# Side-chain preferences of a nanobody against a Cenarchaeum DNA repair methyltransferase

The site considered here mixes two kinds of chemistry. A loop presents proline, tyrosine and isoleucine, while a neighbouring helix sets methionine and tyrosine among charged side chains. A binder has to cover the nonpolar surface while leaving those charges either solvated or paired. The target is the methylated-DNA--[protein]-cysteine S-methyltransferase of an unclassified Cenarchaeum, and the binder is a 125-residue nanobody. All structures and changes in binding described here are computed, and none is measured.

Target sequence: MNNAERVYKKLMEVPSGMVVSYGELARAAGMVNGSRAVGRIMSRNPYPGIVPCHRVIMSDGKLGGYGYGGTNVKANMLQKEGVPIEGNRVRDKTRIYYFPD

Starting nanobody: QVQLQESGGGLVQAGGSLRLSCTTSGFTPSINYMSWFRQAPGEEREFVGAINLGTGRTDYADSVKGRFTISRDNAKNTFYLQMNSLKTEDTAVYYCAALELIPLSPGRRTIEIYWGQGTQVTVSS

Modelled complex:
Amino acid sequence: MNNAERVYKKLMEVPSGMVVSYGELARAAGMVNGSRAVGRIMSRNPYPGIVPCHRVIMSDGKLGGYGYGGTNVKANMLQKEGVPIEGNRVRDKTRIYYFPD
Amino acid sequence: QVQLQESGGGLVQAGGSLRLSCTTSGFTPSINYMSWFRQAPGEEREFVGAINLGTGRTDYADSVKGRFTISRDNAKNTFYLQMNSLKTEDTAVYYCAALELIPLSPGRRTIEIYWGQGTQVTVSS
């Protein structure tokens, strides 16, 4: 199983209404120092209607980019899922998903 | 069961063309995409292009856009990757892959990705 597949499968575990950081997703996929690599994998995600790359955010709560229409589209998708967005950030810490070990 | 097998790899000179085939069997209606990936020695497996099986829309990595084309022959259960204007950096093992969306329970889903065995493409200068 390659790193992209591991990342896609782990990201499928993040439910609608929740978000995950690049770093936490990399950790859960078994990638050492993998936040940048996860960023590249998300930018190349060929399955955006299935693998929810819009749910991946920066560790400080910033949405970051989105290759399928930019940050505003990402914000709208999260808002439709019930995630409050303020100034391109997720401030509600109860929305941050952490994988069980 | 879902099976994929690539063929058509080989040695080709830079600037040349090559067509890869991906013969499939056991596809279910829950298979949503067929994709091509490639992997050069010492590198991560990289997305090349995909076709959405419901809409027919294709998408390509920037590095191959305009040079590579995915097509489908439903009668033969075969997908093709037409590779034109080949460069030495296109040298890699090429894999076809199918993505299946699997419902687990209401509102919960997972995926399975089925991989072919790969076919070597070598582009000489």

Numbering is sequential along each chain and follows no antibody scheme. Every swap is in the binder, and each candidate is made from the running best and compared with it.

In the starting model, binder Y33 and L99 lie against target Y47 and I50 in the loop. Binder N32 also meets target I50, binder S35 hydrogen-bonds to target Y47, and binder F47 rests on target P46. Along the helix, binder I111 covers target Y8 and M12, binder E112 forms a salt bridge with target K9, and binder I113 and W115 engage target E5. Framework residues E44 and R45 reach the target's N-terminus.

## CDR3 at the helix and CDR1 at the loop

I111T+I113Y, in CDR3, is predicted to destabilize the complex severely. The isoleucines lie against target Y8, M12 and E5, and the variant cannot be placed reliably. Threonine offers less nonpolar surface and tyrosine needs more room, so either swap could be responsible.

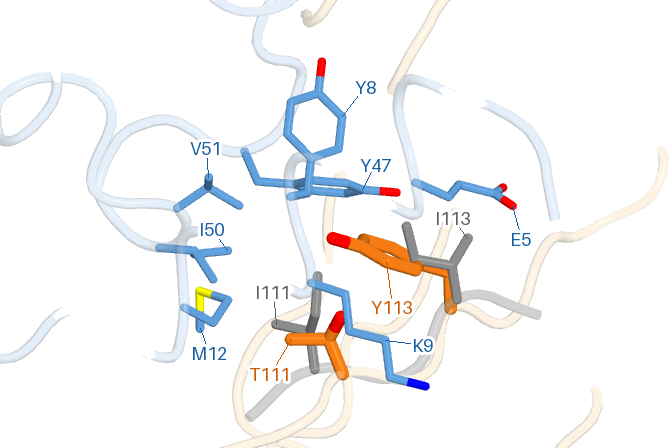
I111T+I113Y near target E5, Y8, M12 and Y47, with old side chains gray, new ones orange and target residues blue. Only one of the repeated predictions is pictured each time, with dashes for its possible hydrogen bonds; the text follows the consensus of the predictions, so the two can differ.

With A50Y+I113K, predicted binding is greatly reduced. Binder A50, in CDR2, only grazes target P46, while binder I113 lies against target E5. Lysine might in principle pair with that glutamate, but no dependable structure emerges, and its effect cannot be separated from that of the bulky tyrosine.

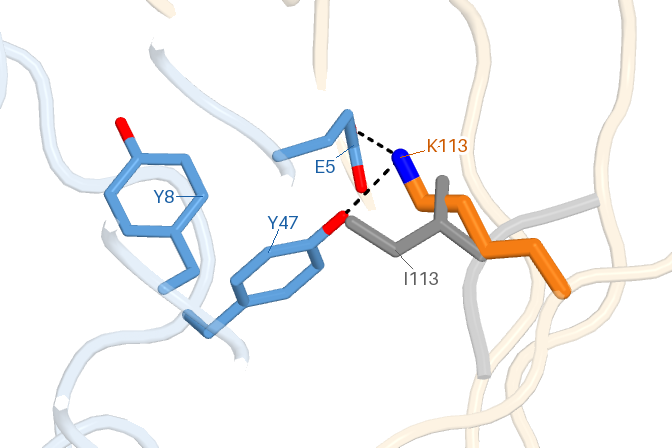
I113K beside target E5, Y8 and Y47.

N32M, in CDR1, is predicted to stabilize the complex and becomes the running best. Both side chains contact target I50. A flexible, nonpolar methionine is probably a better neighbour for isoleucine than an amide, which finds no hydrogen-bond partner on a hydrocarbon side chain.

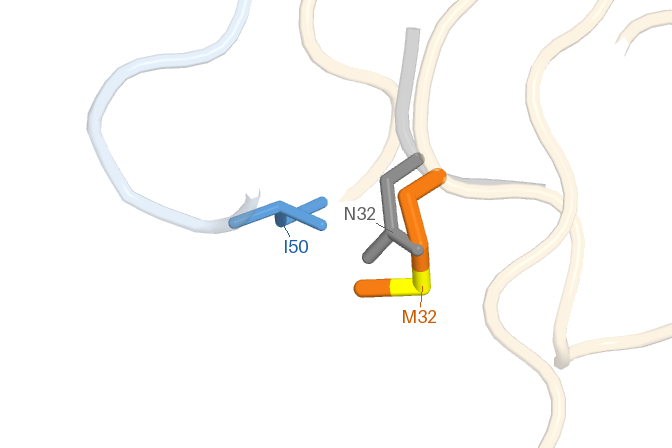
N32M beside target I50.

R109W is predicted to be highly damaging. This CDR3 arginine makes only a glancing contact with target M12, yet tryptophan leaves the binding mode uncertain. So light a contact does not explain the loss, although a rigid indole might disturb the shape of CDR3.

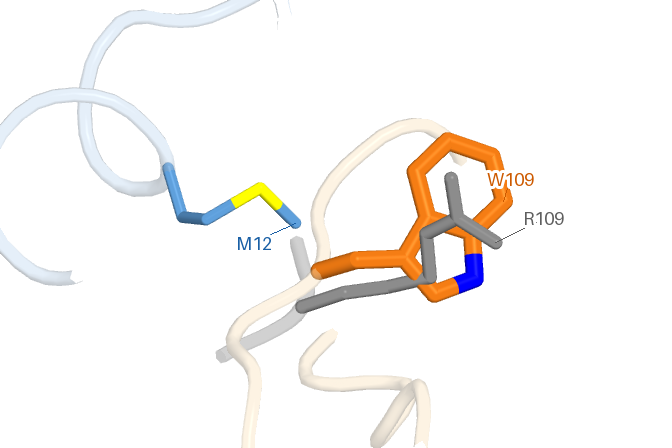
R109W beside target M12.

For L101A+I111Q, predicted binding is sharply reduced. Binder L101 sits at the fringe of target M12 and I50, and binder I111 covers target Y8 and M12. The new contacts cannot be assigned, but truncating one side chain and making the other polar plausibly erodes the nonpolar face of CDR3.

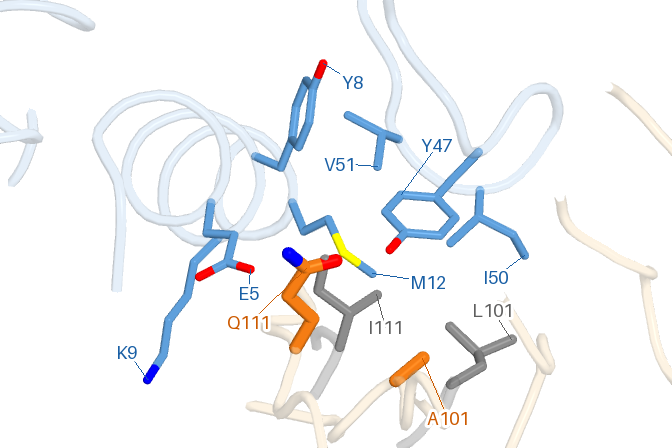
L101A+I111Q near target Y8, K9, M12 and I50.

M32R+T58I is predicted to be advantageous, and both swaps are carried forward. R32 keeps the contact with target I50, presumably through its aliphatic stem, while I58 in CDR2, like the threonine before it, has no persistent target partner. Binder F37, L101 and I113 gain contacts with target P46, I50 and Y47, respectively, and binder S35 loses its hydrogen bond. Broader coverage of the loop may explain the gain, which cannot be credited to either swap alone.

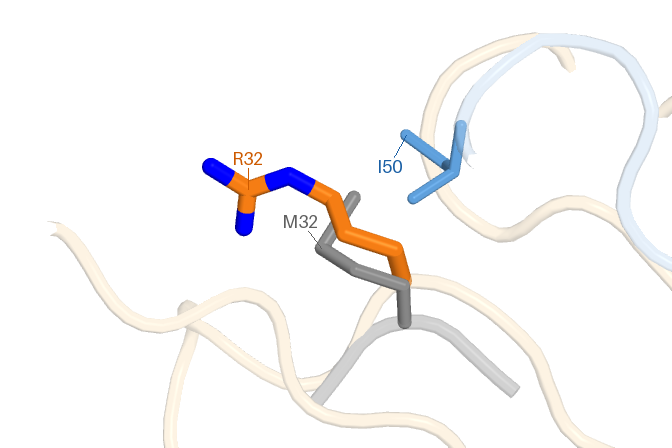
M32R beside target I50.

## The margins of CDR2 and CDR3

T110S leaves predicted binding essentially unchanged, so the running best keeps threonine. T110 brushes target K9 and M12, whereas serine brushes only the methionine, and binder L101 loses its contact with target I50. The threonine methyl group appears to contribute little.

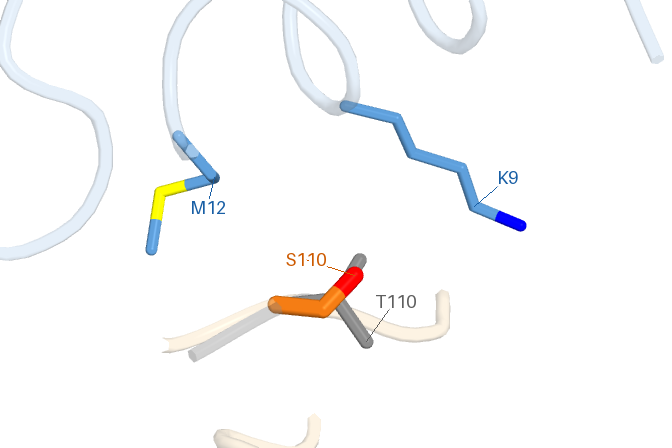
T110S near target K9 and M12.

With R57S+P103I+R108K, predicted binding is improved, and this candidate becomes the running best. None of the three positions holds a lasting target contact before or after, although binder I111 gains one with target K9. An indirect effect on loop conformation or charge is possible, but the contacts do not identify the cause.

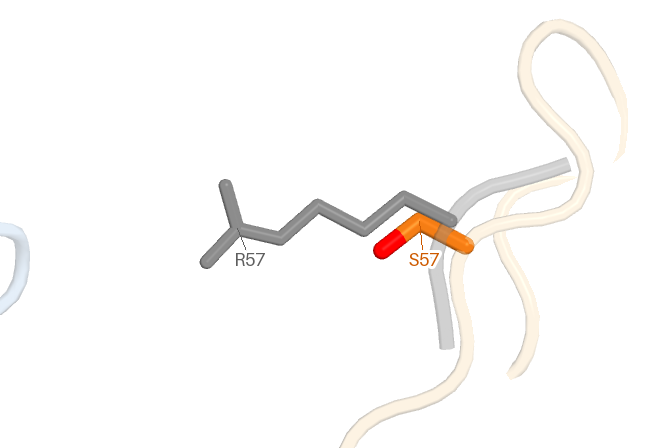
R57S, with no target residue close enough to be drawn.

## Around target Y47 and I50

Y33F+I111V+I113M is predicted to destabilize the complex. In the running best, binder Y33 hydrogen-bonds to the backbone of target P48. Phenylalanine keeps the ring contacts with target Y47 and I50 but lacks the hydroxyl for that bond. V111 still meets target M12 and trades packing against target K9 for a backbone hydrogen bond, M113 keeps the same partners, and binder S35 regains its bond to target Y47. The missing hydroxyl and the smaller valine are both plausible costs.

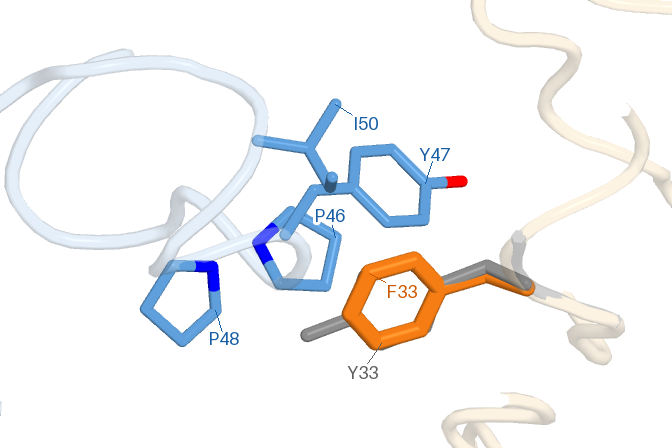
Y33F among target P46, Y47, P48 and I50.

R32N+L99F+K108R is predicted to be very damaging. The nanobody shifts, and binder positions 32, 99 and 101 all lose contact with target I50. The bond from binder Y33 to target P48 also disappears, as does the contact of binder I113 with target Y47. A new salt bridge between R108 and target E13 apparently cannot make up for uncovering the loop.

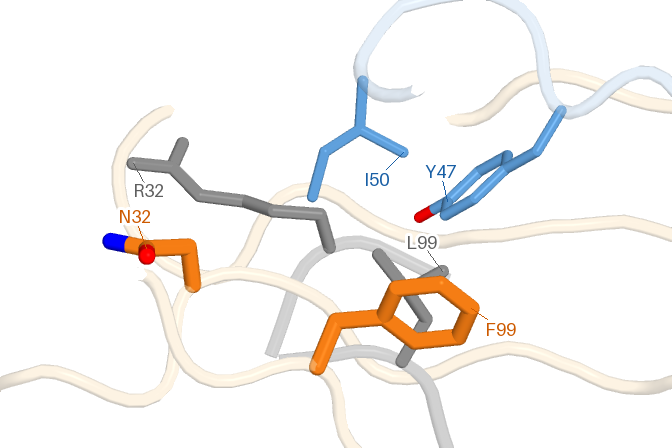
R32N+L99F beside target Y47 and I50.

Predicted binding for L99Y+R109S+I113V is greatly reduced. Binder L99 and I113 both contact target Y47, and binder R109 lies just within reach of target M12. The variant has no trustworthy placement, so crowding by tyrosine and loss of packing by the shorter side chains remain conjectures.

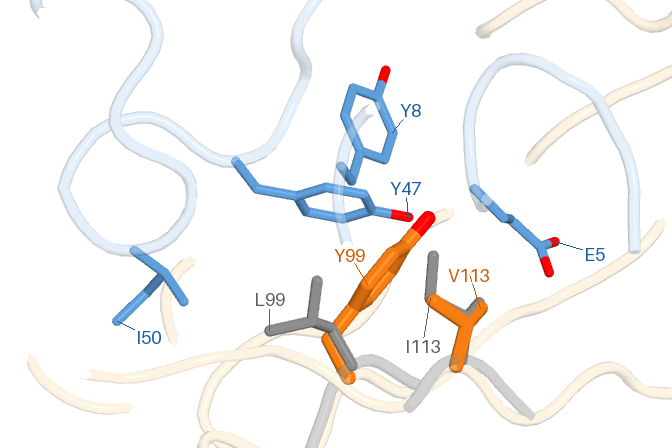
L99Y+I113V laid onto the earlier design's pose, near target E5, Y8, Y47 and I50.

R109I+E112W+I113F is predicted to destabilize the complex strongly. Its binding mode is unresolved, but tryptophan cannot reproduce the salt bridge from binder E112 to target K9. Phenylalanine also brings a ring where isoleucine fits against target E5 and Y47, and position 109 loses its charge. Any of these may contribute.

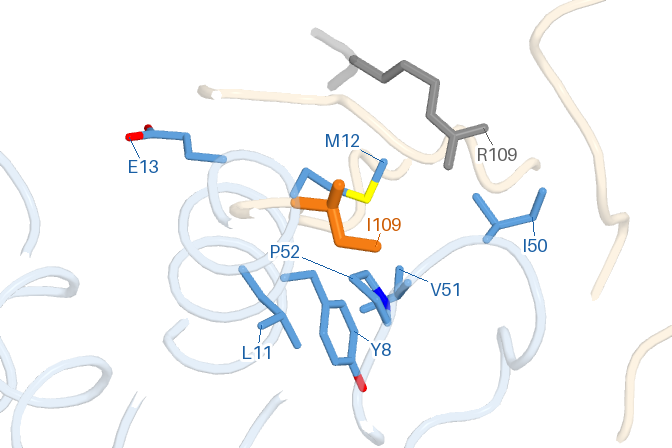
R109I laid onto the earlier design's pose, near target M12, E13, I50 and P52.

The pair Y33W+L99M is predicted to be severely damaging. M99 keeps both of leucine's partners, but W33 retains only target Y47, losing target I50 and the backbone hydrogen bond. Binder R32 and L101 also leave target I50, and binder I111 leaves target K9, while the framework gains contacts with target N3 and R44. The larger indole may displace its neighbours, though neither swap is tested alone.

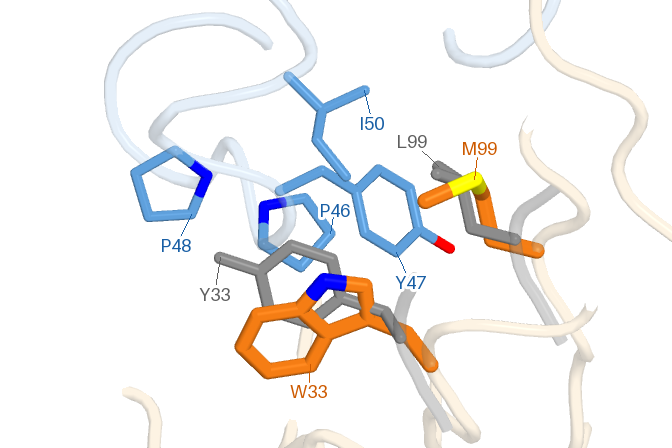
Y33W+L99M among target P46, Y47, P48 and I50.

With Y33F+L99F, predicted binding is again much reduced. Both rings contact target Y47 and I50, F99 extends to target V51, and binder S35 and E44 gain hydrogen bonds. However, the bond to target P48 is gone, binder L101 and I113 lose their loop contacts, and binder E112 approaches the like charge of target E5. The extra reach seems to come at the expense of the surrounding fit.

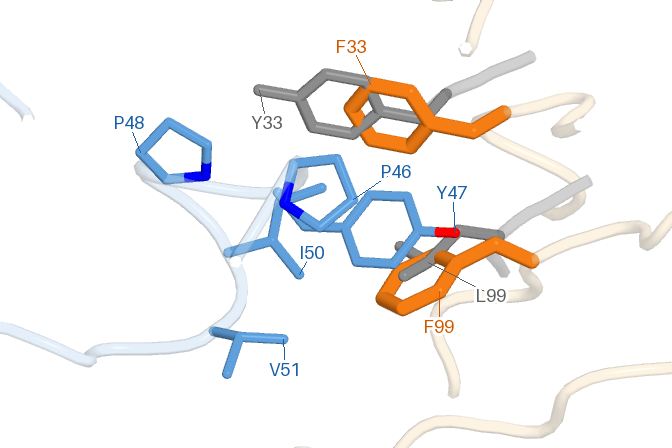
Y33F+L99F near target Y47, P48, I50 and V51.

L99F+I113M is predicted to destabilize the complex greatly. F99 adds target V51 to the existing contacts, and M113 adds target Y8. Yet binder Y33, though unchanged, loses its bond to target P48, and binder E112 again nears target E5. This recurrence suggests that a ring at position 99 distorts the nearby polar interactions.

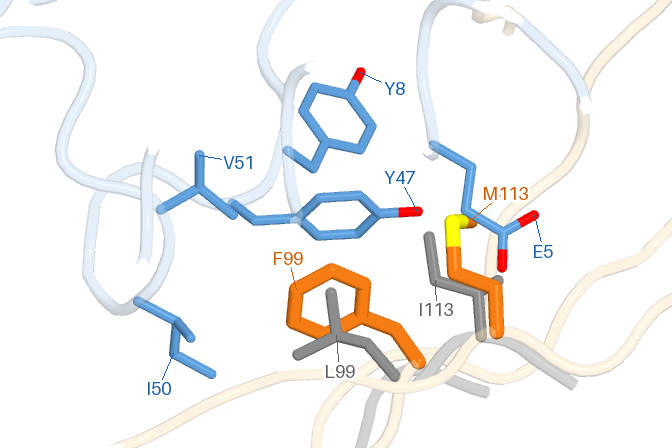
L99F+I113M near target E5, Y8, Y47, I50 and V51.

## Around target K9 and M12

R109K is predicted to be tolerated, with no clear gain, and the running best keeps arginine. Lysine lies more fully against target M12. It preserves a long, flexible, positively charged side chain, which may be why it substitutes where tryptophan does not.

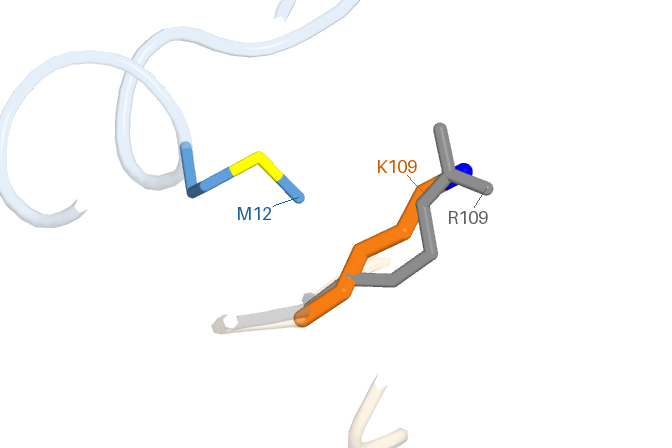
R109K beside target M12.

For Y33S+I111M, predicted binding is reduced. M111 adds target Y8 to the contacts with target K9 and M12, and binder K108 forms a salt bridge with target E13. Serine still meets target Y47 but loses target I50 and P48, and binder L101 also leaves target I50. The gains on the helix seem too small to offset the losses on the loop.

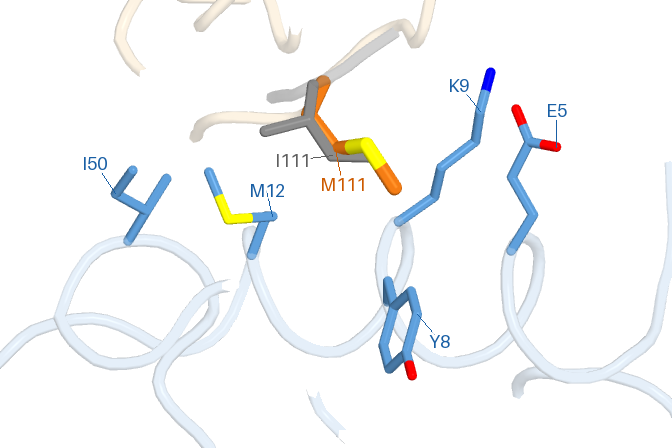
I111M near target Y8, K9 and M12.

S35R+R109L+T110L is predicted to be highly damaging. The original residues make only marginal contacts, S35 with target Y47 and the other two with the helix, and the variant cannot be positioned with confidence. Arginine may be too large for position 35, or the leucines may alter CDR3.

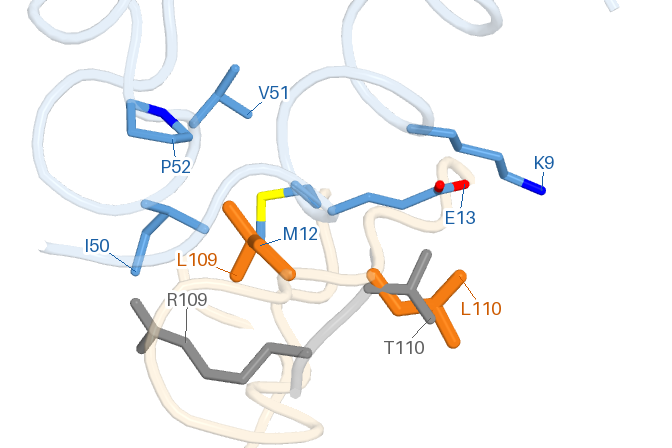
R109L+T110L laid onto the earlier design's pose, near target K9, M12, E13 and I50.

D59V+T110F is predicted to destabilize the complex substantially. Position 59 in CDR2 skims target Y68 before and after, and F110, despite its size, only grazes target M12. Binder I113 loses target Y47, while binder S35 bonds to that tyrosine and binder I111 gains target Y8. These modest changes do not account for so large a loss.

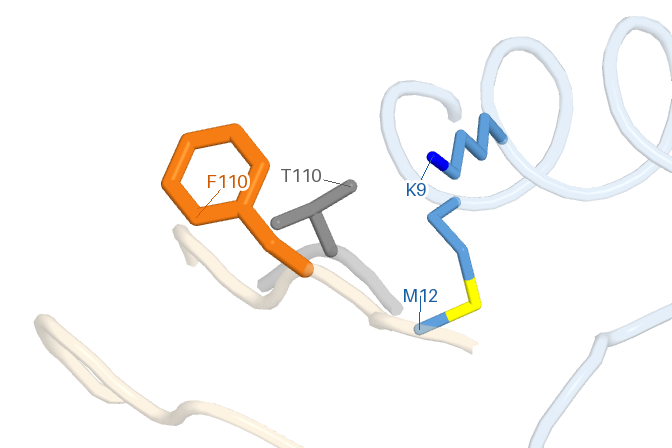
T110F near target K9 and M12.

## The interface as a whole

The best design overall carries N32R+R57S+T58I+P103I+R108K. Its predicted binding is greatly improved over the start, and its interface is modelled with confidence.

Final nanobody: QVQLQESGGGLVQAGGSLRLSCTTSGFTPSIRYMSWFRQAPGEEREFVGAINLGTGSIDYADSVKGRFTISRDNAKNTFYLQMNSLKTEDTAVYYCAALELIILSPGKRTIEIYWGQGTQVTVSS

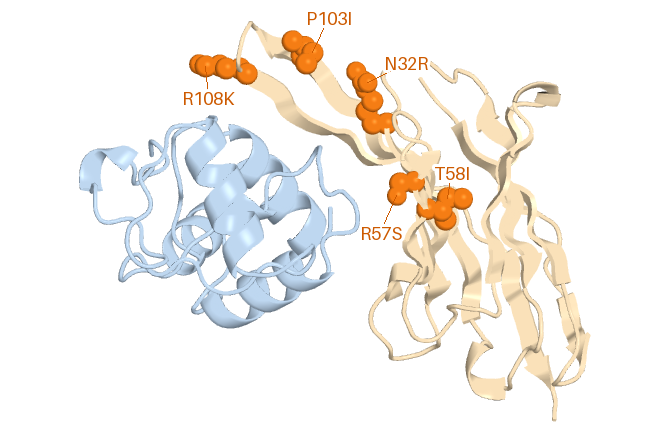
The final complex, with the target pale blue, the binder pale orange and side chains that differ from the start shown as orange spheres.

The predictions favor close coverage of target Y47 and I50. In the binder, this means tyrosine at 33, whose ring meets both and whose hydroxyl can bond to the target P48 backbone, together with leucines at 99 and 101. Position 32 appears to suit a long side chain such as methionine or arginine, and framework F47 covers target P46.

On the helix, the favored binder has isoleucine at 111 against target K9 and M12, glutamate at 112 paired with target K9, isoleucine at 113 spanning target E5 and Y47, and W115 hydrogen-bonded to target E5. Binder position 109 accepts arginine or lysine, and 110 accepts threonine or serine.

The predictions disfavor tryptophan at 109. They also disfavor candidates with aromatic rings at 99, 110 or 113, polar residues at 111, or any tested replacement of Y33, although that evidence comes from combined swaps. Added bulk or a peripheral salt bridge is not expected to help if it costs the binder its fit against the target loop.